User: The target is a HEAT domain protein repeat-containing protein from Microseira wollei.

Target sequence: MGKIGDASAVESLLSSLKDENTDVRRNATYALGKIGNTAAAEALLYALNDPNYNIRITVVAALGEIGNTAAVQALFYALRDESIEVRKSVAYALGKIDNAAAVEVLS

Starting nanobody, numbered sequentially: QVQLQESGGGLVQAGGSLRLSCAASGSTGSIFLAGWYRQAPGKQRELVAVIFRNITRYADSVKGRFTISRDNAKNTVYLQMDSLRPEDTAVYYCNAFFRGSPDDEYWGQGTQVTVSS

The predicted pose of the binder on its target:
Amino acid sequence: MGKIGDASAVESLLSSLKDENTDVRRNATYALGKIGNTAAAEALLYALNDPNYNIRITVVAALGEIGNTAAVQALFYALRDESIEVRKSVAYALGKIDNAAAVEVLS
Amino acid sequence: QVQLQESGGGLVQAGGSLRLSCAASGSTGSIFLAGWYRQAPGKQRELVAVIFRNITRYADSVKGRFTISRDNAKNTVYLQMDSLRPEDTAVYYCNAFFRGSPDDEYWGQGTQVTVSS
Repeated sequence: MGKIGDASAVESLLSSLKDENTDVRRNATYALGKIGNTAAAEALLYALNDPNYNIRITVVAALGEIGNTAAVQALFYALRDESIEVRKSVAYALGKIDNAAAVEVLS
Repeated sequence: QVQLQESGGGLVQAGGSLRLSCAASGSTGSIFLAGWYRQAPGKQRELVAVIFRNITRYADSVKGRFTISRDNAKNTVYLQMDSLRPEDTAVYYCNAFFRGSPDDEYWGQGTQVTVSS
């Protein structure tokens, strides 16, 4: 699912992250989480500035699914968020990375 | 009833150093995610440094001058602040999440750092 055409899929989904419709942005976030590569994590970093805190929580969850070095750095950025709900979701995502089978967060 | 206690703040001349400590008490688990925030009068609270495992991140304004670290055996987080500037003047808060209560965010009461010119 996140292999052939990943660069094209990420570029298209990045456009969807800018859609005025919240459901489109949420679905794009889910799809990027499933692609799970560094490009997807970098695209999701953009969406951490979404004005809707529920979208930002969804982005944090997707970054937690990715769990690579880029995702961890994006999660650290999200700790700037003024919403306690976003910061708690960051801690939850990092906790999942910390507990899961070996994920290379060190490089 | 977990508590975070900051110490090490105070008055220091520009160019000086301070080391802040944040000791956890009452915890049944270890710190897994911790950071330092600061808030100057009339400004929003800003994230200064964060540590998760051995991975750290710093605000651009403090890179190369501040170092976050932790001692897992003492359940304590530190912020070494070198080459201090008047703009570093703020109340500094430690923040942590614990493995025993991973959904709960904990804050210290804050310690004042004042850097005089």

Expert: All structures and binding effects here are predictions from computer models, not measurements.

User: The first round combines R57I, F97W and D103Y. The binder's CDR2 Arg57 hydrogen-bonds to target Gln73 and touches Phe76. In CDR3, Phe97 meets target Lys88 and Ala91, while Asp103 grazes Lys88 and Tyr92. Is affinity likely to rise or fall?

Expert: It likely falls. Tyr103 reaches target Tyr92, but Ile57 cannot hydrogen-bond, Trp97 loses target Lys88, and framework Leu47 leaves the interface. No single mutation can be blamed yet.

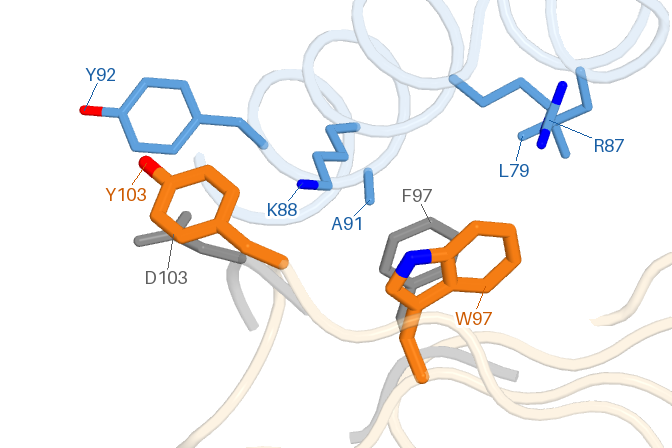
F97W and D103Y near target Lys88, Ala91 and Tyr92, with old side chains gray, new ones orange and target residues blue. The close-ups each come from a single predicted structure, whose polar contacts are dashed; only those that persist from model to model count as bonds in the text.

User: CDR2 Ile55 rests against target Val72 and Phe76. Would I55V hurt the binder's grip?

Expert: No, predicted binding holds steady. The shorter valine keeps only target Phe76, so the Val72 contact seems dispensable. The starting design stays.

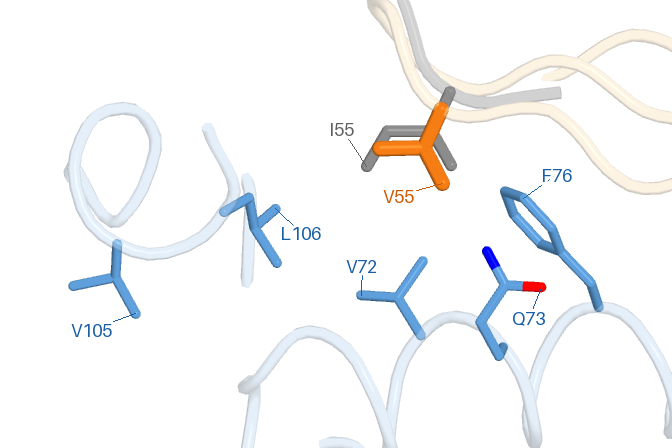
I55V beside target Val72 and Phe76.

User: CDR2 Phe52 lies against target Phe76, Leu94 and Asp98. What's the verdict on F52V?

Expert: Very unfavorable: predicted binding is far weaker, and no reliable bound arrangement emerges. Valine is probably too small to replace a ring spanning this largely hydrophobic patch.

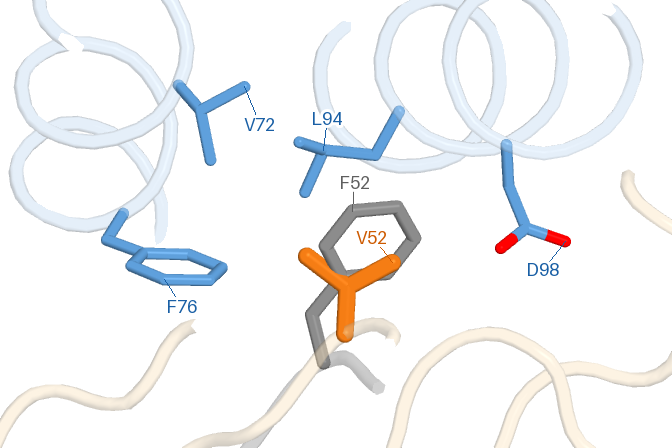
F52V with target Phe76, Leu94 and Asp98.

User: Does R57I alone damage the interface, given Arg57's contacts with target Gln73 and Phe76?

Expert: Yes, binding likely suffers. Isoleucine keeps target Phe76 but loses the Gln73 hydrogen bond, and the binder's Phe32 and Leu47 also shed contacts. This position seems to need a polar group, which may partly explain round one.

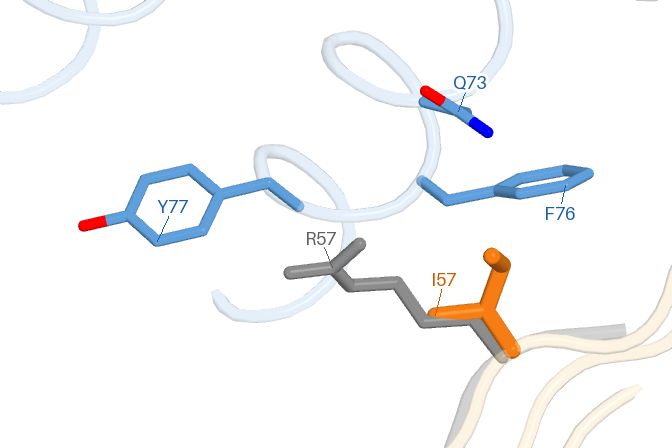
R57I near target Gln73 and Phe76.

User: CDR1 Leu33 touches target Leu79, Ala91 and Leu94. Before I order L33I, does it hurt binding?

Expert: No, it is predicted to help, and this becomes the current lead. Ile33 keeps target Ala91 and Leu94 but releases Leu79, while neighboring Phe32 trades target Ala91 for Asp98. Branching closer to the backbone may seat the loop better.

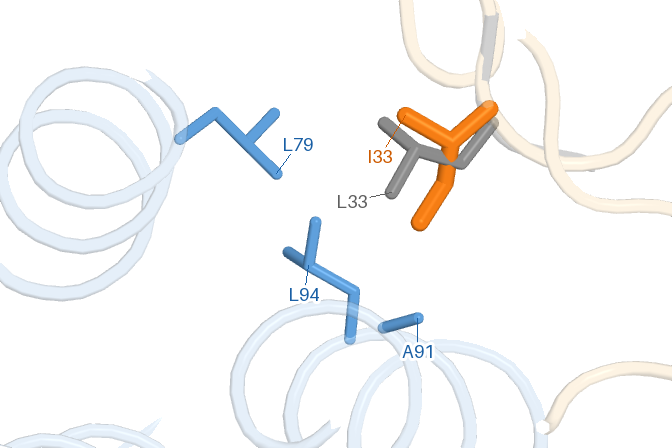
L33I with target Leu79, Ala91 and Leu94.

User: CDR2 Arg53 forms a salt bridge with target Asp98. What would you anticipate from R53K?

Expert: Essentially no predicted change, so the current lead stays. Lysine keeps the positive charge and the bridge, which probably makes it an even exchange.

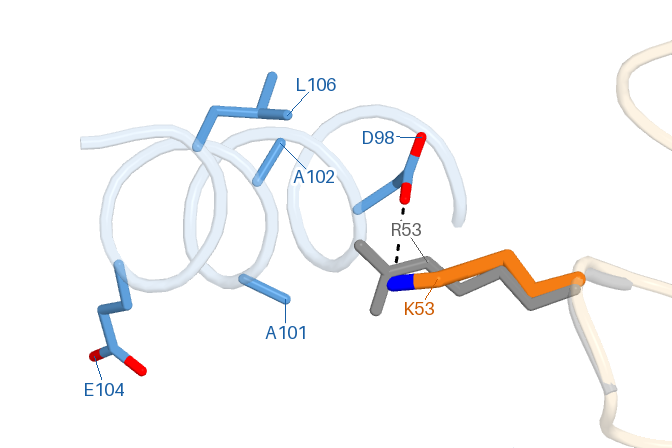
R53K beside target Asp98.

User: CDR1 Phe32 covers target Leu94, Gly95 and Asp98. Is F32W likely to gain or lose affinity?

Expert: Likely to lose it. Trp32 picks up target Ala91 but gives up Asp98. The larger ring may fit poorly against the helix here.

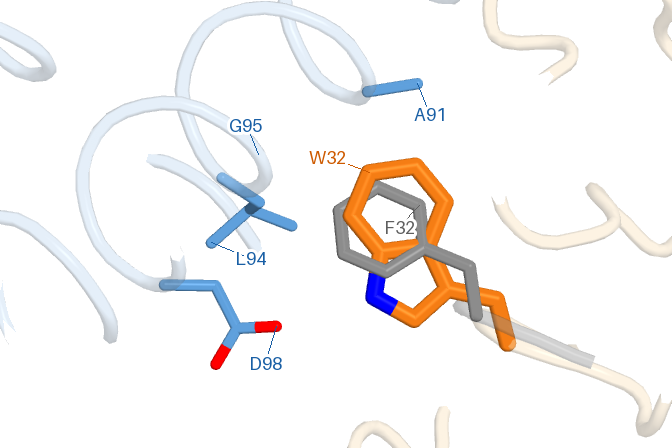
F32W with target Ala91, Leu94, Gly95 and Asp98.

User: Arg57 contacts target Gln73 and Phe76, Phe97 meets target Lys88 and Ala91, and CDR3 Pro102 just brushes target Ala91. Would R57N, F97W and P102L together hurt the grip?

Expert: No, they are predicted to improve it, and all three join the current lead. Asn57 preserves both contacts, including the hydrogen bond isoleucine cannot make. Trp97 adds target Arg87, and Leu102 reaches target Tyr92. The binder's Asp103 now hydrogen-bonds to that tyrosine, and its Glu105 touches target Ile84. Broader CDR3 contact may explain the gain, though no mutation is isolated.

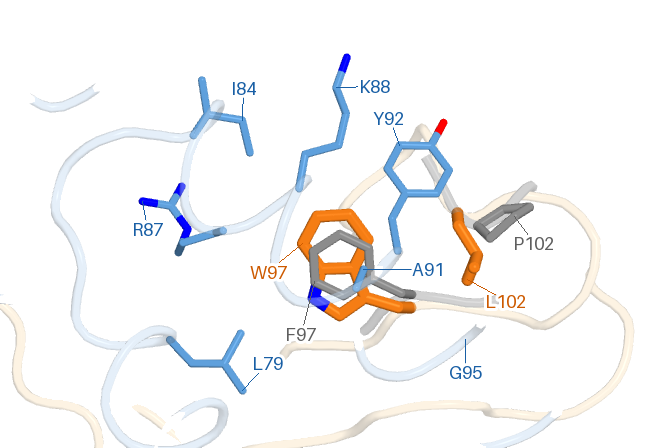
F97W and P102L near target Arg87, Lys88, Ala91 and Tyr92.

User: Phe32 covers target Leu94, Gly95 and Asp98. In CDR2, Val50 touches target Phe76, and Tyr58 has no lasting contact. What's the verdict on F32Y, V50K and Y58R?

Expert: Very unfavorable: much weaker predicted binding. Tyr32 hydrogen-bonds to target Ala91's backbone but loses Gly95 and Asp98. Lys50 lies against target Phe76 and Leu79, while Arg58 stays unengaged. Elsewhere, Ile33 loses target Ala91, and framework Tyr37 loses its hydrogen bond to target Leu79's backbone. Putting a charge against hydrophobic residues is one plausible cost.

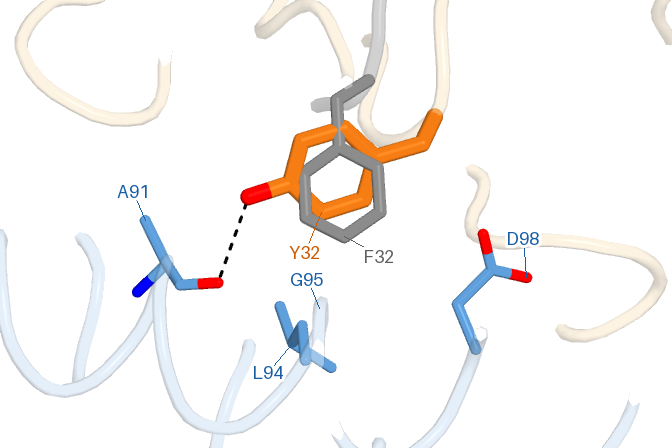
F32Y near target Ala91, Leu94, Gly95 and Asp98.

User: Phe32 sits on that same patch, Ile55 on target Val72 and Phe76, and Asp103 bonds to target Tyr92. Do F32W, I55G and D103G damage the interface?

Expert: Yes, binding likely suffers, and the nanobody docks differently. Trp32 moves to target Leu79, Gly55's backbone bonds to target Asp98, and Gly103 only skims target Leu79 and Arg80. F32W is already unfavorable alone, and the glycines may loosen their loops.

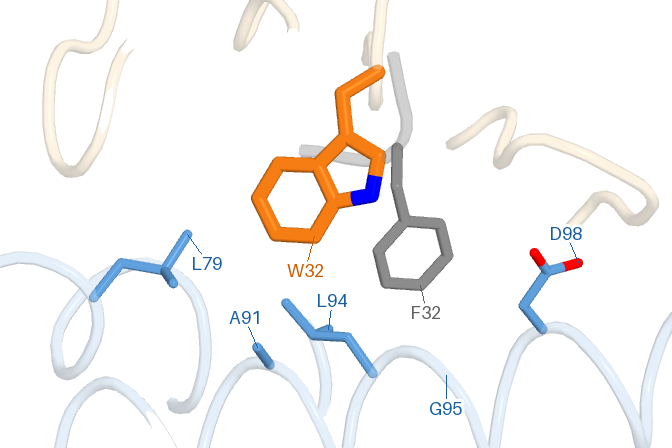
F32W with target Leu79, Ala91 and Leu94.

User: Arg53 pairs with target Asp98, Ile55 touches target Val72 and Phe76, and Leu102 meets target Tyr92. Before I order R53H, I55L and L102F, do they hurt binding?

Expert: No, the prediction is essentially neutral, and the current lead stays. His53 hydrogen-bonds to target Asp98 and rests against it, perhaps compensating for the salt bridge. Leu55 keeps target Phe76, Phe102 shifts to target Gly95, and Asp103 loses its hydrogen bond.

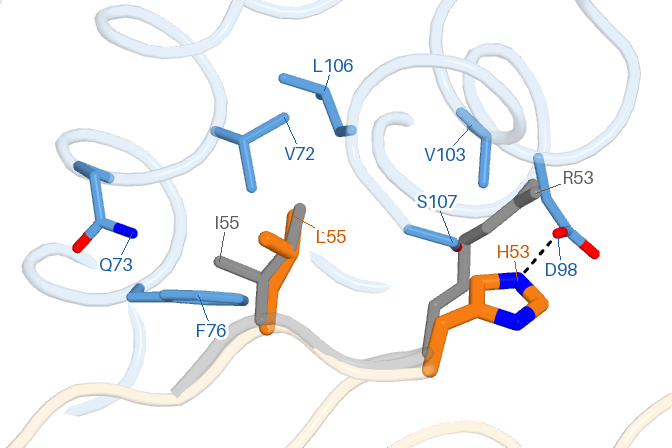
I55L and R53H near target Val72, Phe76 and Asp98.

User: Arg53 pairs with target Asp98, Asp103 bonds to target Tyr92, and Glu105 touches target Ile84 and forms a salt bridge with Arg87. What would you anticipate from R53N, D103Q and E105D?

Expert: A predicted decline. Asn53 keeps only a hydrogen bond to target Asp98, Gln103 merely grazes target Lys88, and Asp105 disengages, probably being too short. Losing both salt bridges together may be the cost.

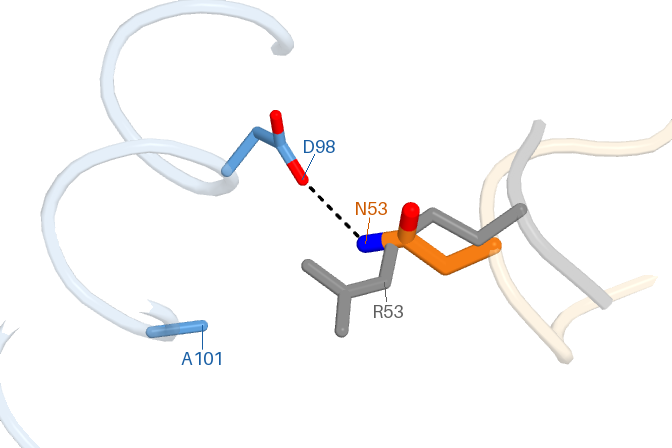
R53N beside target Asp98.

User: Ile55 touches target Val72 and Phe76, while Leu102 and Asp103 both contact target Tyr92. Are I55R, L102A and D103E likely to gain or lose affinity?

Expert: Likely neither, so the current lead stands. Arg55 keeps both contacts, presumably through its hydrocarbon stem. Ala102 and Glu103 both let go of target Tyr92, suggesting those contacts are optional.

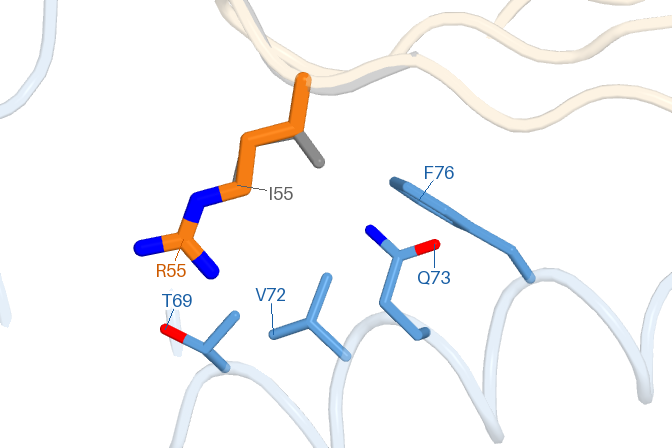
I55R with target Val72 and Phe76.

User: CDR2 Thr56 brushes target Gln73 and Phe76, Trp97 spans target Arg87, Lys88 and Ala91, and Asp103 bonds to target Tyr92. Would T56L, W97V and D103V hurt the grip?

Expert: Yes, they are predicted to weaken it. Leu56's backbone hydrogen-bonds to target Gln73, but neither valine holds a contact, and Ile33 loses target Ala91 and Leu94. Removing the ring at 97 is a plausible cause, though it is not isolated.

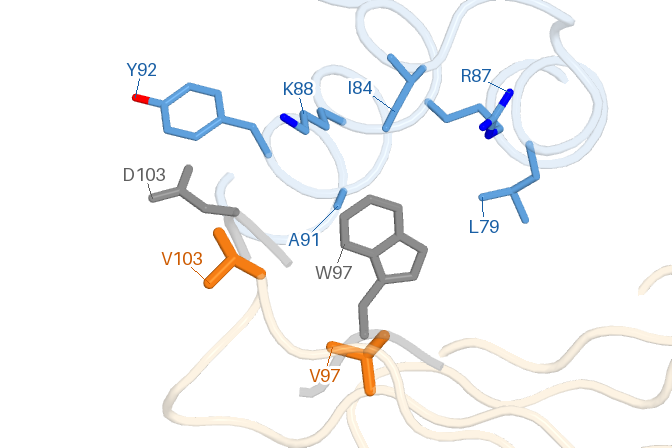
W97V and D103V near target Arg87, Lys88, Ala91 and Tyr92.

User: With Trp97 spanning target Arg87, Lys88 and Ala91, what's the verdict on W97F?

Expert: Indifferent: no real predicted change, so Trp97 stays. Phenylalanine reaches the same residues, although Glu105 slips off target Ile84. Either ring seems sufficient, so tryptophan probably does not explain round eight's gain by itself.

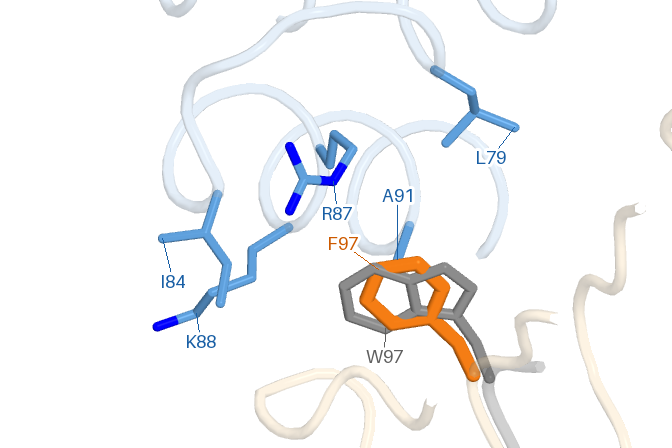
W97F with target Arg87, Lys88 and Ala91.

User: Phe52 contacts target Phe76, Leu94 and Asp98, Leu102 meets target Tyr92, and Glu105 engages target Ile84 and Arg87. Do F52V, L102W and E105V damage the interface?

Expert: Yes, binding likely suffers severely, and the modelled complex is too uncertain to assign contacts. F52V does this alone in round three, so little can be inferred about the other two.

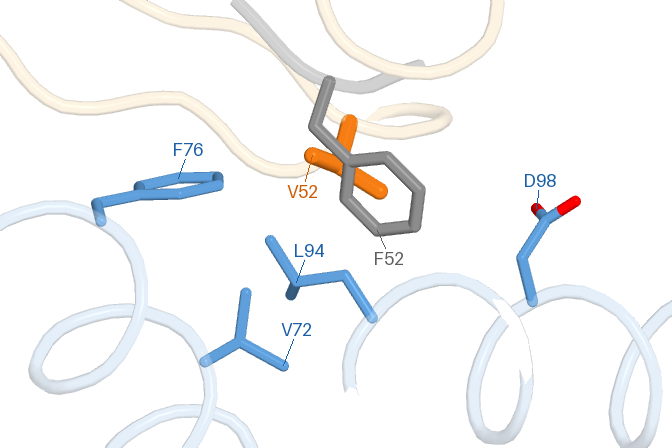
F52V with target Phe76, Leu94 and Asp98.

User: CDR1 Gly29 and CDR2 Ile51 make no lasting contact, while Phe32 covers target Leu94, Gly95 and Asp98. Before I order G29S, F32L and I51K, do they hurt binding?

Expert: No, they are predicted to help greatly, and all three enter the current lead. Leu32 keeps phenylalanine's contacts with less bulk, Ser29 stays unengaged, and Lys51 only grazes target Phe76. Phe52 adds target Val72 and Ile97, Thr56's backbone bonds to target Gln73, and Tyr37 loses its hydrogen bond. Those same shifts appear in weaker variants, so the contacts do not explain the gain. Leucine may fit better, but its share is unknown.

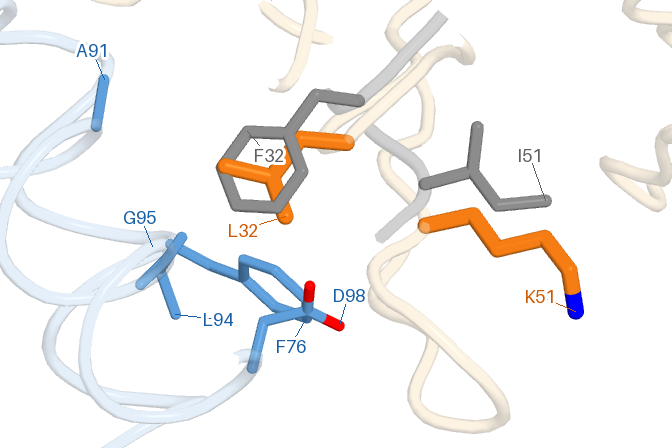
F32L and I51K near target Phe76, Leu94, Gly95 and Asp98.

User: Which design is best overall, and what does this target want?

Expert: The best carries G29S, F32L, L33I, I51K, R57N, F97W and P102L. It is predicted to bind far better than the start, with a confidently modelled interface.

Final sequence: QVQLQESGGGLVQAGGSLRLSCAASGSTSSILIAGWYRQAPGKQRELVAVKFRNITNYADSVKGRFTISRDNAKNTVYLQMDSLRPEDTAVYYCNAWFRGSLDDEYWGQGTQVTVSS

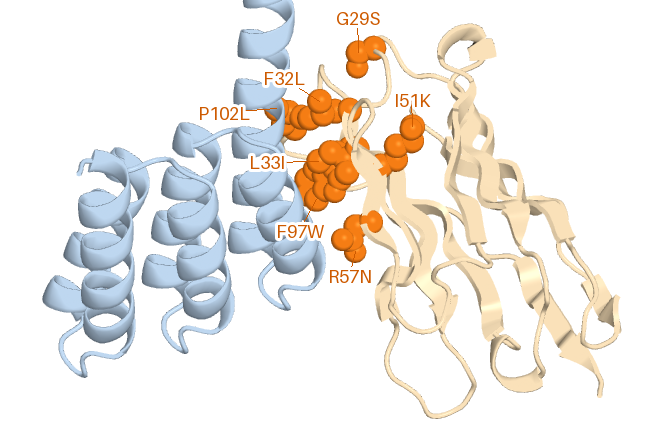
The final complex, with the target pale blue, the binder pale orange and side chains that differ from the start as orange spheres.

The predictions favor hydrophobic cover on the target's helices: binder Phe52 across target Phe76 and Leu94, Ile33 against target Ala91 and Leu94, and a moderately sized residue such as Leu32 over target Gly95. Binder position 97 suits an aromatic ring along target Arg87, Lys88 and Ala91.

Around that core, they favor a hydrogen-bonding side chain at 57 for target Gln73, Glu105 reaching target Arg87, and positive partners for target Asp98, supplied by Arg53 and the unvaried Arg99. Lysine or histidine also appears tolerable at 53, and positions 55, 102 and 103 accept several side chains.

The clearest things to avoid are valine at 52, tryptophan at 32 and isoleucine at 57. Lysine at 50, valine at 97 and aspartate at 105 are suspect, but appear only alongside other mutations.